The target was an excisionase family DNA binding domain protein from Turicibacter.

Target sequence: MAKVEVAVKDKKLITLDEAAALLNTSVPTVRKLANVGLIPFLRLGTGIRIKMIDLDGFCEGLTYKKFDLDTLEIIDLLPTDISA

Starting nanobody sequence: QVQLVESGGGVVQPGRSLRLSCAASGSVSSINSMGWYRQAPGKQRELVASILISGDDTNYADSVKGRFTISRDNSKNTMYLQMNSLKPEDTAVYYCYARLVSWDGHRLVGARIYWGQGTQVTVSS

Co-folded model of the target and the binder:
């Protein structure tokens, strides 16, 4: 039977490779984000998967923020009224 | 507010071991992840090891995999870093951290990081 192809933007669960592509960053960076709890993940067997809705939620949390890729700190930018 | 206190650093010869401790106090029920960064003179602070409080998933920098082990004592809110087979390249100030992350549904609404004071680890012959 033929395999159904789904565009990455339409997937509900994505791989680390796909998340890195969507965030325009590297796989090691996305792995770090997941490992420190900034992006929720799940496992299907041994594979890590990220729910697309959680990736979107991570991006929403970065509006008007500076993100330090070395320390993984999120710092307020201007305007600051959207910070928690 | 979270306070973190490291201990266990020191001067050791190459090939020896050290165990670092990080005791957390304050609003500890809100901690999402903990871990260790290190900073050598003239270099940027780098993530060494991390542990998710929910699920106990661990992660290590490639330079320390197989030599370092992160663990927690849930009853004491204390995290440990067992450092075996130490090399001169491991010389650095080691900082523990705690990260507090919160969501409203799926939306990230808060992310705070707290740092310990640092403990010096020196590996030299």
């Amino acid at each position: 039977m033929a395999k159904v192809e789904v565009a990455v933007k339409d997937k509900k669960l994505i791989t680390l490779d796909e998340a890195a592509a969507l965030l325009n960053t590297s796989v090691p960076t996305v792995r770090k984000l997941a490992n420190v709890g900034l992006i929720p993940f799940l496992r299907l067997g041994t594979g890590i998967r990220i729910k697309m809705i959680d990736l979107d939620g991570f991006c929403e949390g970065l509006t008007y923020k500076k993100f330090d890729l070395d320390t993984l700190e999120i710092i307020d930018l201007l305007p600051t009224d959207i910070s928690a | 507010q979270v306070q973190l206190v490291e201990s266990g650093g020191g001067v050791v010869q190459p090939g020896r071991s050290l165990r670092l401790s990080c005791a957390a106090s304050g609003s500890v029920s809100s901690i999402n992840s903990m871990g260790w960064y290190r900073q050598a003179p003239g270099k940027q602070r780098e993530l060494v090891a991390s542990i998710l409080i929910s699920g106990d998933d661990t992660n290590y920098a490639d330079s320390v995999k197989g030599r370092f082990t992160i663990s927690r004592d849930n009853s004491k809110n204390t995290m440990y870093l067992q450092m075996n087979s130490l090399k001169p390249e491991d010389t650095a100030v080691y900082y523990c951290y705690a990260r507090l992350v919160s969501w409203d549904g799926h939306r990230l609404v808060g992310a705070r990081i707290y740092w310990g004071q640092g403990t010096q680890v020196t590996v030299s012959s």

Every structure and outcome described here was computed by a predictive model, and none was measured in a laboratory.

The first variant carried Leu52Tyr/Asp57Asn in the nanobody's CDR2 (residues are numbered sequentially along each chain), and computed binding went down sharply. Leu52 had rested against target Asn35, Val36 and Phe41, whereas the tyrosine lay against Gly37. Asp57 had formed a salt bridge with target Arg43, which the neutral asparagine exchanged for a hydrogen bond to Asn35. Either change could have been costly. The starting design remained the incumbent, the best design so far and the basis for each new variant.

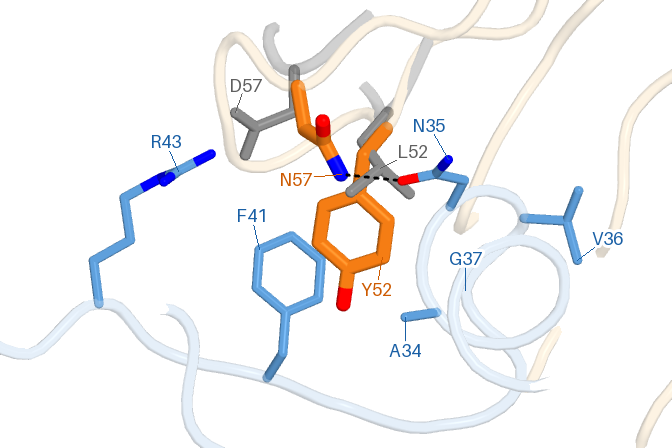
Leu52Tyr/Asp57Asn near target Asn35, Val36, Gly37, Phe41 and Arg43, with old side chains in gray, new ones in orange and target residues in blue. Dashes in these pictures mark polar contacts in a single prediction; a bond that most other predictions lack is treated as absent in the text.

Leu108Val, in CDR3, lowered computed binding steeply. The leucine had fitted against target Phe58 and Gly61 while its backbone hydrogen-bonded to that of Gly57. The variant could not be placed reliably on the target, so its contacts were unknown. Valine, shorter and branched closer to the backbone, may have been unable to fill the same space along this helix.

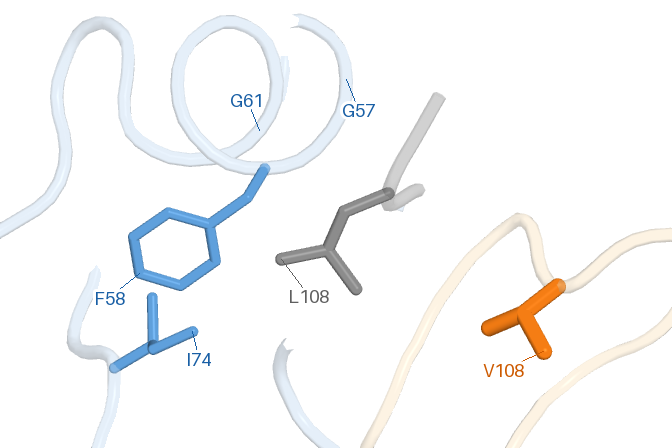
Leu108Val laid onto the incumbent's pose, beside target Gly57, Phe58, Gly61 and Ile74.

With Ser50Leu in CDR2, computed binding went down. Both serine and leucine only grazed target Asn35 and Val36, so the added bulk bought no new contact. Elsewhere, binder Ser33 lost its packing against target Val36, and target Thr71 lost its packing with binder Tyr37 and its hydrogen bond from Arg99. The larger side chain may have disturbed how these residues were seated.

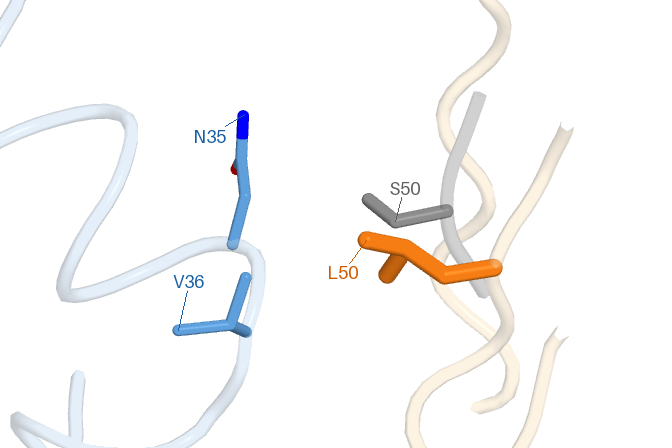
Ser50Leu beside target Asn35 and Val36.

The CDR3 pair Arg99Ile/Ile113Leu reduced computed binding. Arg99 had lain along target Val36, Leu38 and Leu72 and hydrogen-bonded to the backbone of Thr71 and Leu72. Isoleucine, with no polar tip, kept only the Val36 contact. Residue 113 moved from target Glu73 to Leu72, and the binder's framework Tyr37 let go of Thr71. The lost arginine bonds were a plausible cause, though the substitutions were not tested separately.

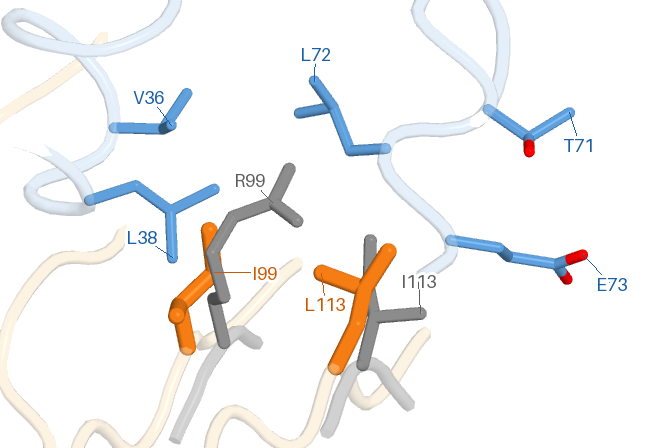
Arg99Ile/Ile113Leu among target Val36, Leu38, Thr71, Leu72 and Glu73.

Ser33Asp, in CDR1, left computed binding about the same. The aspartate still leaned on target Val36 but lacked the serine's hydrogen bond to its backbone, a role that binder Asn32 took over. Binder Leu108 traded target Gly61 for Leu38 and Ile74, while binder Tyr37 parted from target Thr71. Gains and losses apparently balanced, and the incumbent stayed.

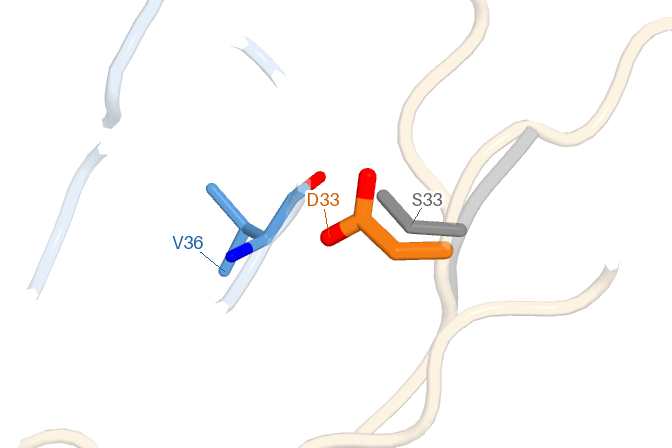
Ser33Asp next to target Val36.

For Ala111Phe, in CDR3, computed binding fell. The ring preserved the alanine's contact with target Ile74 and also reached Lys65. However, binder Ile113 no longer met target Glu73, and Arg99 lost its hydrogen bond to the target's Thr71 backbone. Making room for a large side chain seemed to cost more than its new contact repaid.

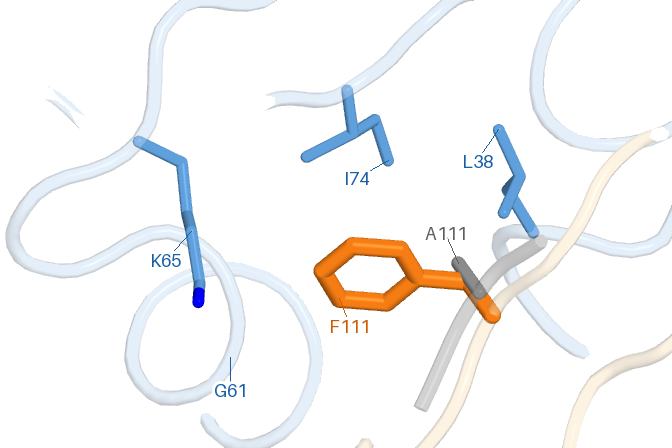
Ala111Phe with target Leu38, Gly61, Lys65 and Ile74.

The CDR2 substitution Asn59Asp made no appreciable difference to computed binding. Aspartate, close to asparagine in shape, maintained both the packing and the hydrogen bond with target Asn35. It also touched target Arg31, and binder Leu47 met target Lys32, but these additions brought no evident benefit and the substitution was not kept.

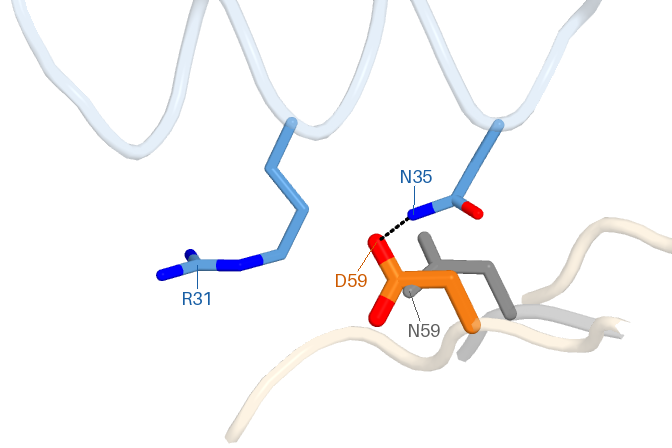
Asn59Asp beside target Arg31 and Asn35.

Leu52Tyr on its own sent computed binding far down. The tyrosine contacted target Gly37 and Phe41 but gave up Asn35 and Val36. Binder Asn59 lost its hydrogen bond to target Asn35, and binder Arg99 lost its hold on Val36 and Thr71. This substitution was thus enough for a large predicted loss without Asp57Asn, probably because the broad, rigid ring could not settle where leucine had.

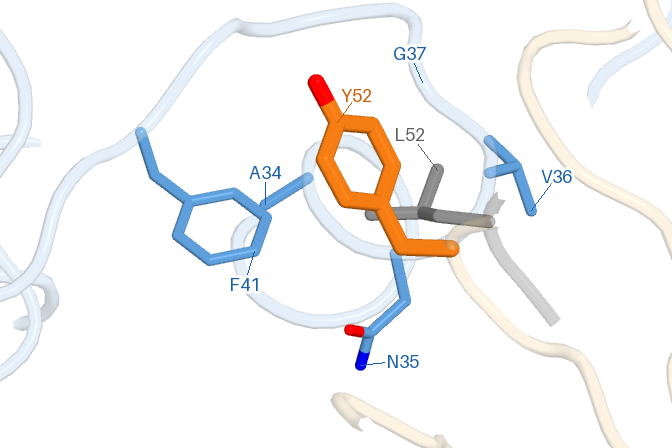
Leu52Tyr near target Ala34, Asn35, Val36, Gly37 and Phe41.

With Ala111Gly in CDR3, computed binding dropped heavily. The alanine's methyl group had sat against target Ile74, and no dependable arrangement of the complex emerged without it. Glycine both removes that small nonpolar contact and frees the backbone, and either effect could have unsettled the loop.

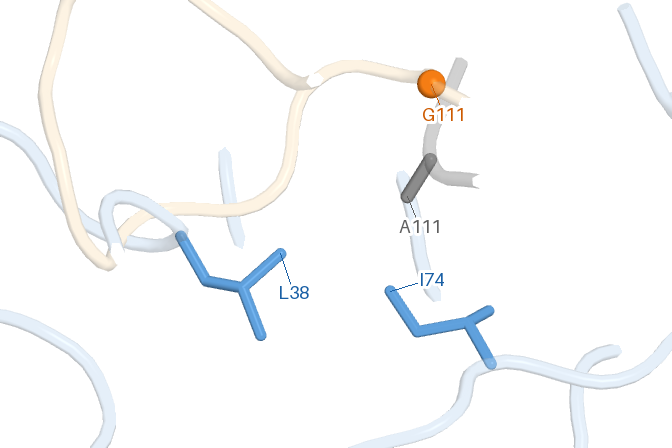
Ala111Gly superimposed on the incumbent's pose, with target Leu38 and Ile74.

Arg107Lys, also in CDR3, held computed binding roughly level and was not adopted. Lysine lay against target Glu60 as arginine had. Binder Tyr37 gained a hydrogen bond to the backbone of target Asp70, while Leu108 slipped off target Gly61. Either long, positively charged side chain appeared adequate beside the glutamate.

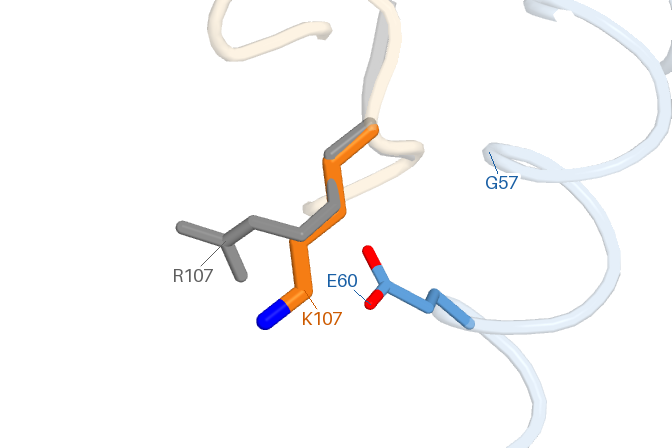
Arg107Lys alongside target Gly57 and Glu60.

When Leu52Val/Asp57Pro was introduced into CDR2, computed binding went down. Valine retained target Asn35 and Val36 but did not reach Phe41. Proline picked up that ring, at the price of the salt bridge to target Arg43. Binder Arg99 also lost its contacts with target Val36 and Thr71. The shorter side chain, the missing charge and the stiffer backbone could each have contributed.

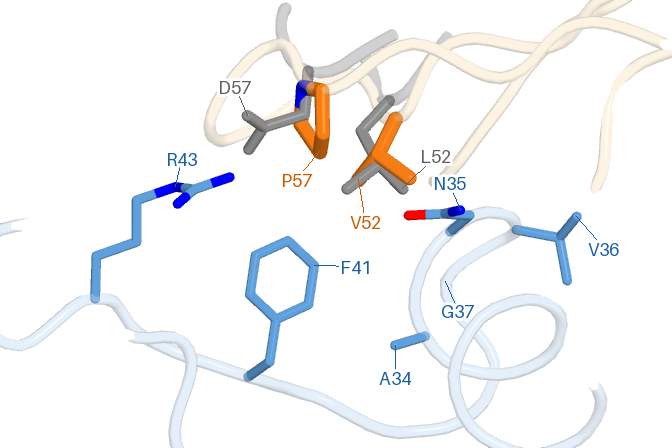
Leu52Val/Asp57Pro near target Asn35, Val36, Phe41 and Arg43.

Arg99Leu/Val101Ser, in CDR3, brought computed binding down. Leucine kept only target Leu38 among the arginine's partners, and residue 101 stayed at the margin near target Gly37. Binder Arg107 gained a salt bridge to target Glu60, but Ala111 and Ile113 lost their contacts with target Ile74 and Glu73. Both variants lacking Arg99 had now fared worse, suggesting that its reach and hydrogen bonds mattered, although each carried a second substitution.

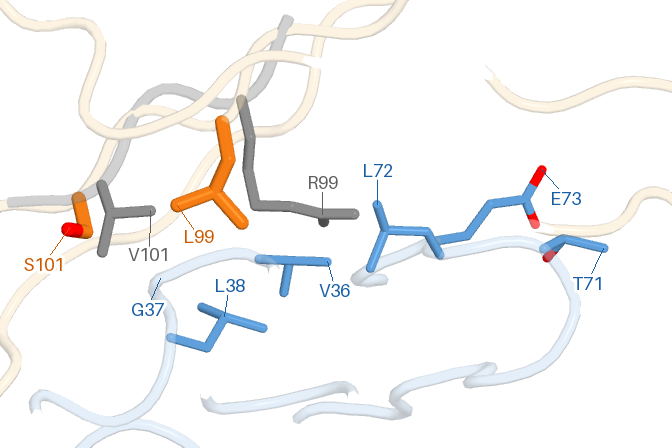
Arg99Leu/Val101Ser among target Val36, Gly37, Leu38, Thr71 and Leu72.

With the CDR3 pair Trp103Phe/Ala111Ser, computed binding was essentially unchanged, and the incumbent stood. Phenylalanine covered target Pro40 as tryptophan had, and serine remained against Ile74. Target Asn35 took a hydrogen bond from binder Ser50 in place of Asn59. An aromatic ring at 103 and a small side chain at 111 seemed sufficient to preserve the fit.

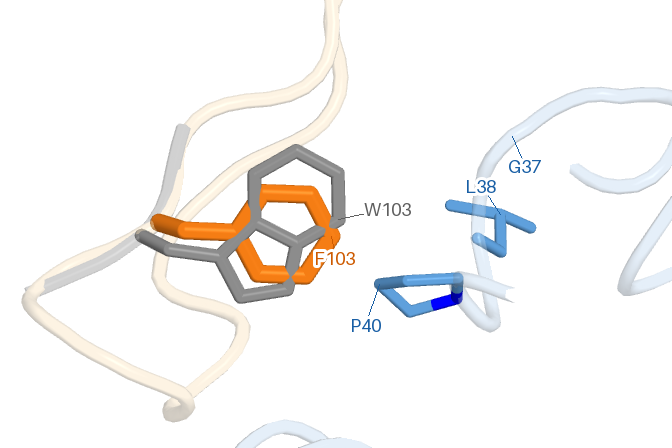
Trp103Phe beside target Gly37, Leu38 and Pro40.

Ser33Asp/Gly55Glu, spanning CDR1 and CDR2, lowered computed binding. Binder Asn32 again took over the hydrogen bond to target Val36. Neither glycine nor glutamate at 55 touched the target consistently, but binder Leu52 shifted from target Asn35 and Val36 to Gly37. Since Ser33Asp alone had been neutral, the glutamate or the pairing of two new acids was the likely burden, presumably through an indirect effect.

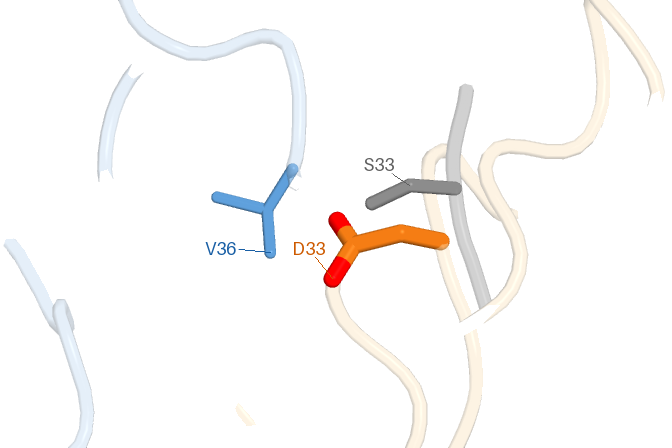
The Ser33Asp substitution of this pair, with target Val36.

After His106Asp in CDR3, computed binding went down by a wide margin. The histidine had rested on target Ile53 and hydrogen-bonded to target Asp54. Aspartate kept the first contact and lost the second, and new packing of binder Trp103 against target Asp54 and Gly57 did not compensate. A carboxylate normally has no hydrogen to offer another carboxylate, so the substitution probably replaced a favorable bond with repulsion between two negative charges.

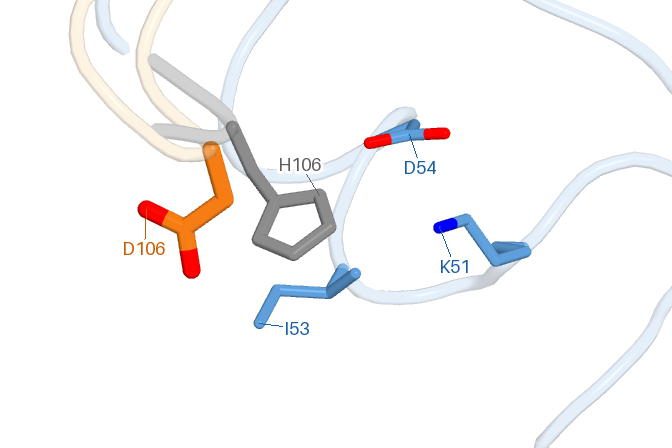
His106Asp near target Lys51, Ile53 and Asp54.

Gly55Ile, in CDR2, raised computed binding, and the variant became the incumbent. Where glycine had made no lasting contact, isoleucine brushed target Phe41, while binder Ala111 lost its packing against target Ile74. A nonpolar side chain is a more natural neighbor for an aromatic ring than the glutamate tried earlier, but such a faint contact did not by itself explain the gain.

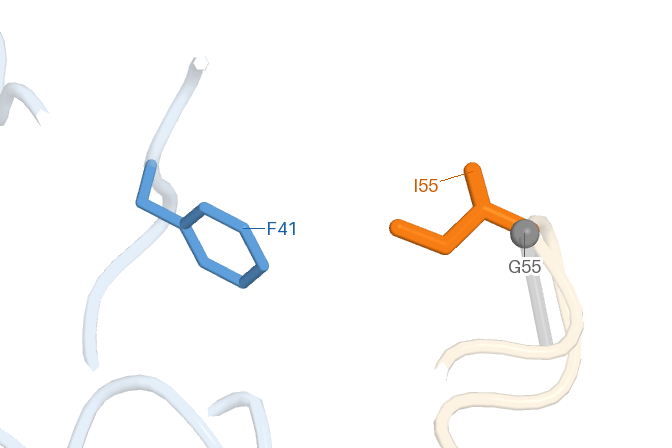
Gly55Ile beside target Phe41.

With Ser33Asp/Val101Ala added in CDR1 and CDR3, computed binding went up, and both substitutions joined Gly55Ile in the incumbent. As before, the aspartate lay against target Val36 while binder Asn32 supplied the hydrogen bond to its backbone. The smaller alanine drew back from target Leu38, and binder Trp103 now packed against that leucine, perhaps using the room the valine had left. In the binder's framework, Tyr37 lost its contacts with target Thr71, and Gln44 its hydrogen bond to target Asp70. The earlier neutrality of Ser33Asp hinted at a role for the alanine, but that test had lacked Ile55, so the gain could be assigned only to the pair.

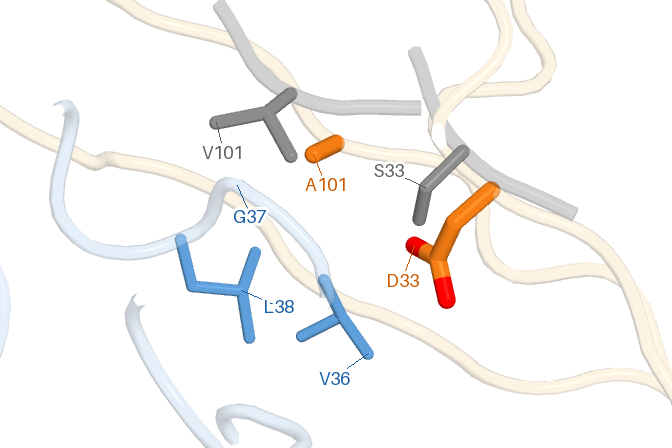
Ser33Asp/Val101Ala with target Val36, Gly37 and Leu38.

His106Arg, in CDR3, took computed binding down. Arginine stayed against target Ile53 and replaced the histidine's hydrogen bond to target Asp54 with a salt bridge, but it also brought a positive charge close to target Lys51. Although a few contacts formed elsewhere, binder Leu108 lost its backbone hydrogen bond to target Gly57. The nearby like charge and the disturbance to the loop may together have outweighed the salt bridge.

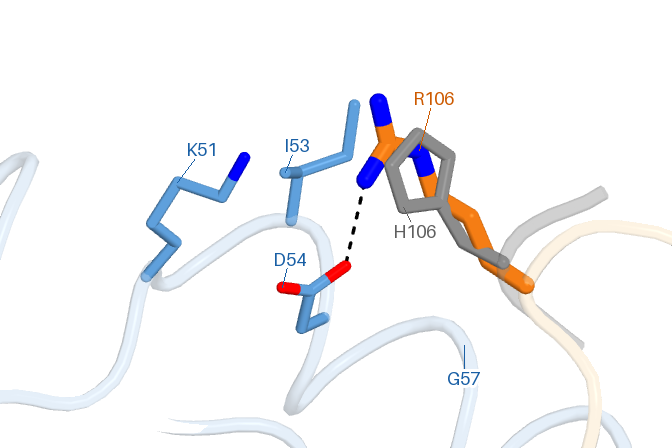
His106Arg among target Lys51, Ile53, Asp54 and Gly57.

For Leu52Ser, in CDR2, computed binding went down greatly. In the incumbent, the leucine had covered target Val36 and Gly37. Serine instead touched target Asn35 and hydrogen-bonded to its backbone, and the nanobody shifted on the target. Binder Asn32 and Tyr37 lost their hydrogen bonds to the backbone of target Val36 and Asp70, respectively. A small polar side chain apparently could not replace the nonpolar bulk that had helped to seat the loop.

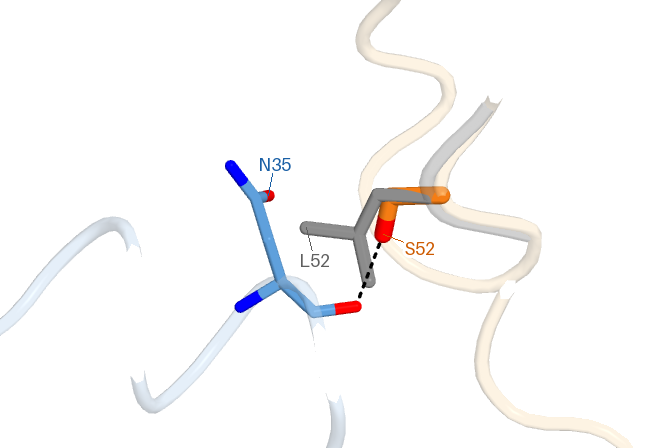
Leu52Ser beside target Asn35, with the incumbent laid onto the variant's pose.

The best design overall therefore carried Ser33Asp/Gly55Ile/Val101Ala. Its computed binding was far above that of the starting nanobody, and its interface was predicted with confidence.

Final nanobody sequence: QVQLVESGGGVVQPGRSLRLSCAASGSVSSINDMGWYRQAPGKQRELVASILISIDDTNYADSVKGRFTISRDNSKNTMYLQMNSLKPEDTAVYYCYARLASWDGHRLVGARIYWGQGTQVTVSS

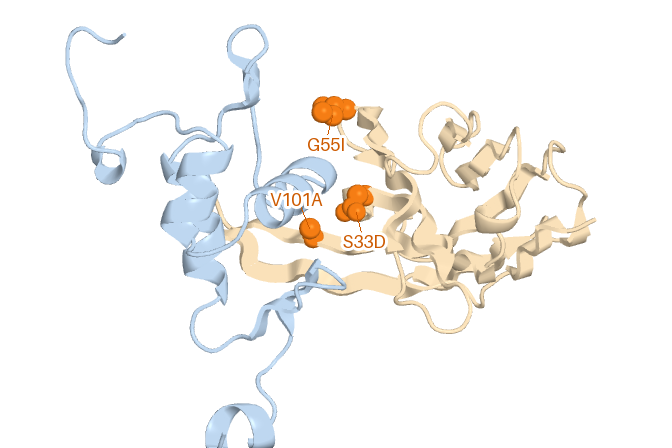
The whole final complex, with the target in pale blue, the nanobody in pale orange and the side chains of Ser33Asp/Gly55Ile/Val101Ala as orange spheres.

Taken together, the predictions favored a binder that carried most of its interface on CDR3. They preferred leucine to valine at 108, where the final side chain met target Leu38, Phe58 and Ile74 and the backbone bonded to Gly57. Position 111, against target Ile74, called for a small side chain such as alanine or serine, with glycine and phenylalanine both disfavored. Histidine at 106 suited the space near target Lys51 and Asp54 better than either charged replacement. Arginine at 99, bonding to the backbone of target Thr71 and Leu72, appeared preferable to purely nonpolar residues, though the evidence came from paired substitutions. There was more latitude at 107, where either arginine or lysine served, and at 103, where either aromatic ring did.

Outside CDR3, the predictions favored leucine at 52 against target Val36 and Gly37, together with a hydrogen bond from CDR1 to the Val36 backbone. They improved with a nonpolar isoleucine at 55 near target Phe41, and then with aspartate at 33 combined with alanine at 101. The choices they argued against in CDR2 were a large ring or a small polar side chain at 52, the added bulk of leucine at 50 and, at least alongside Asp33, glutamate at 55.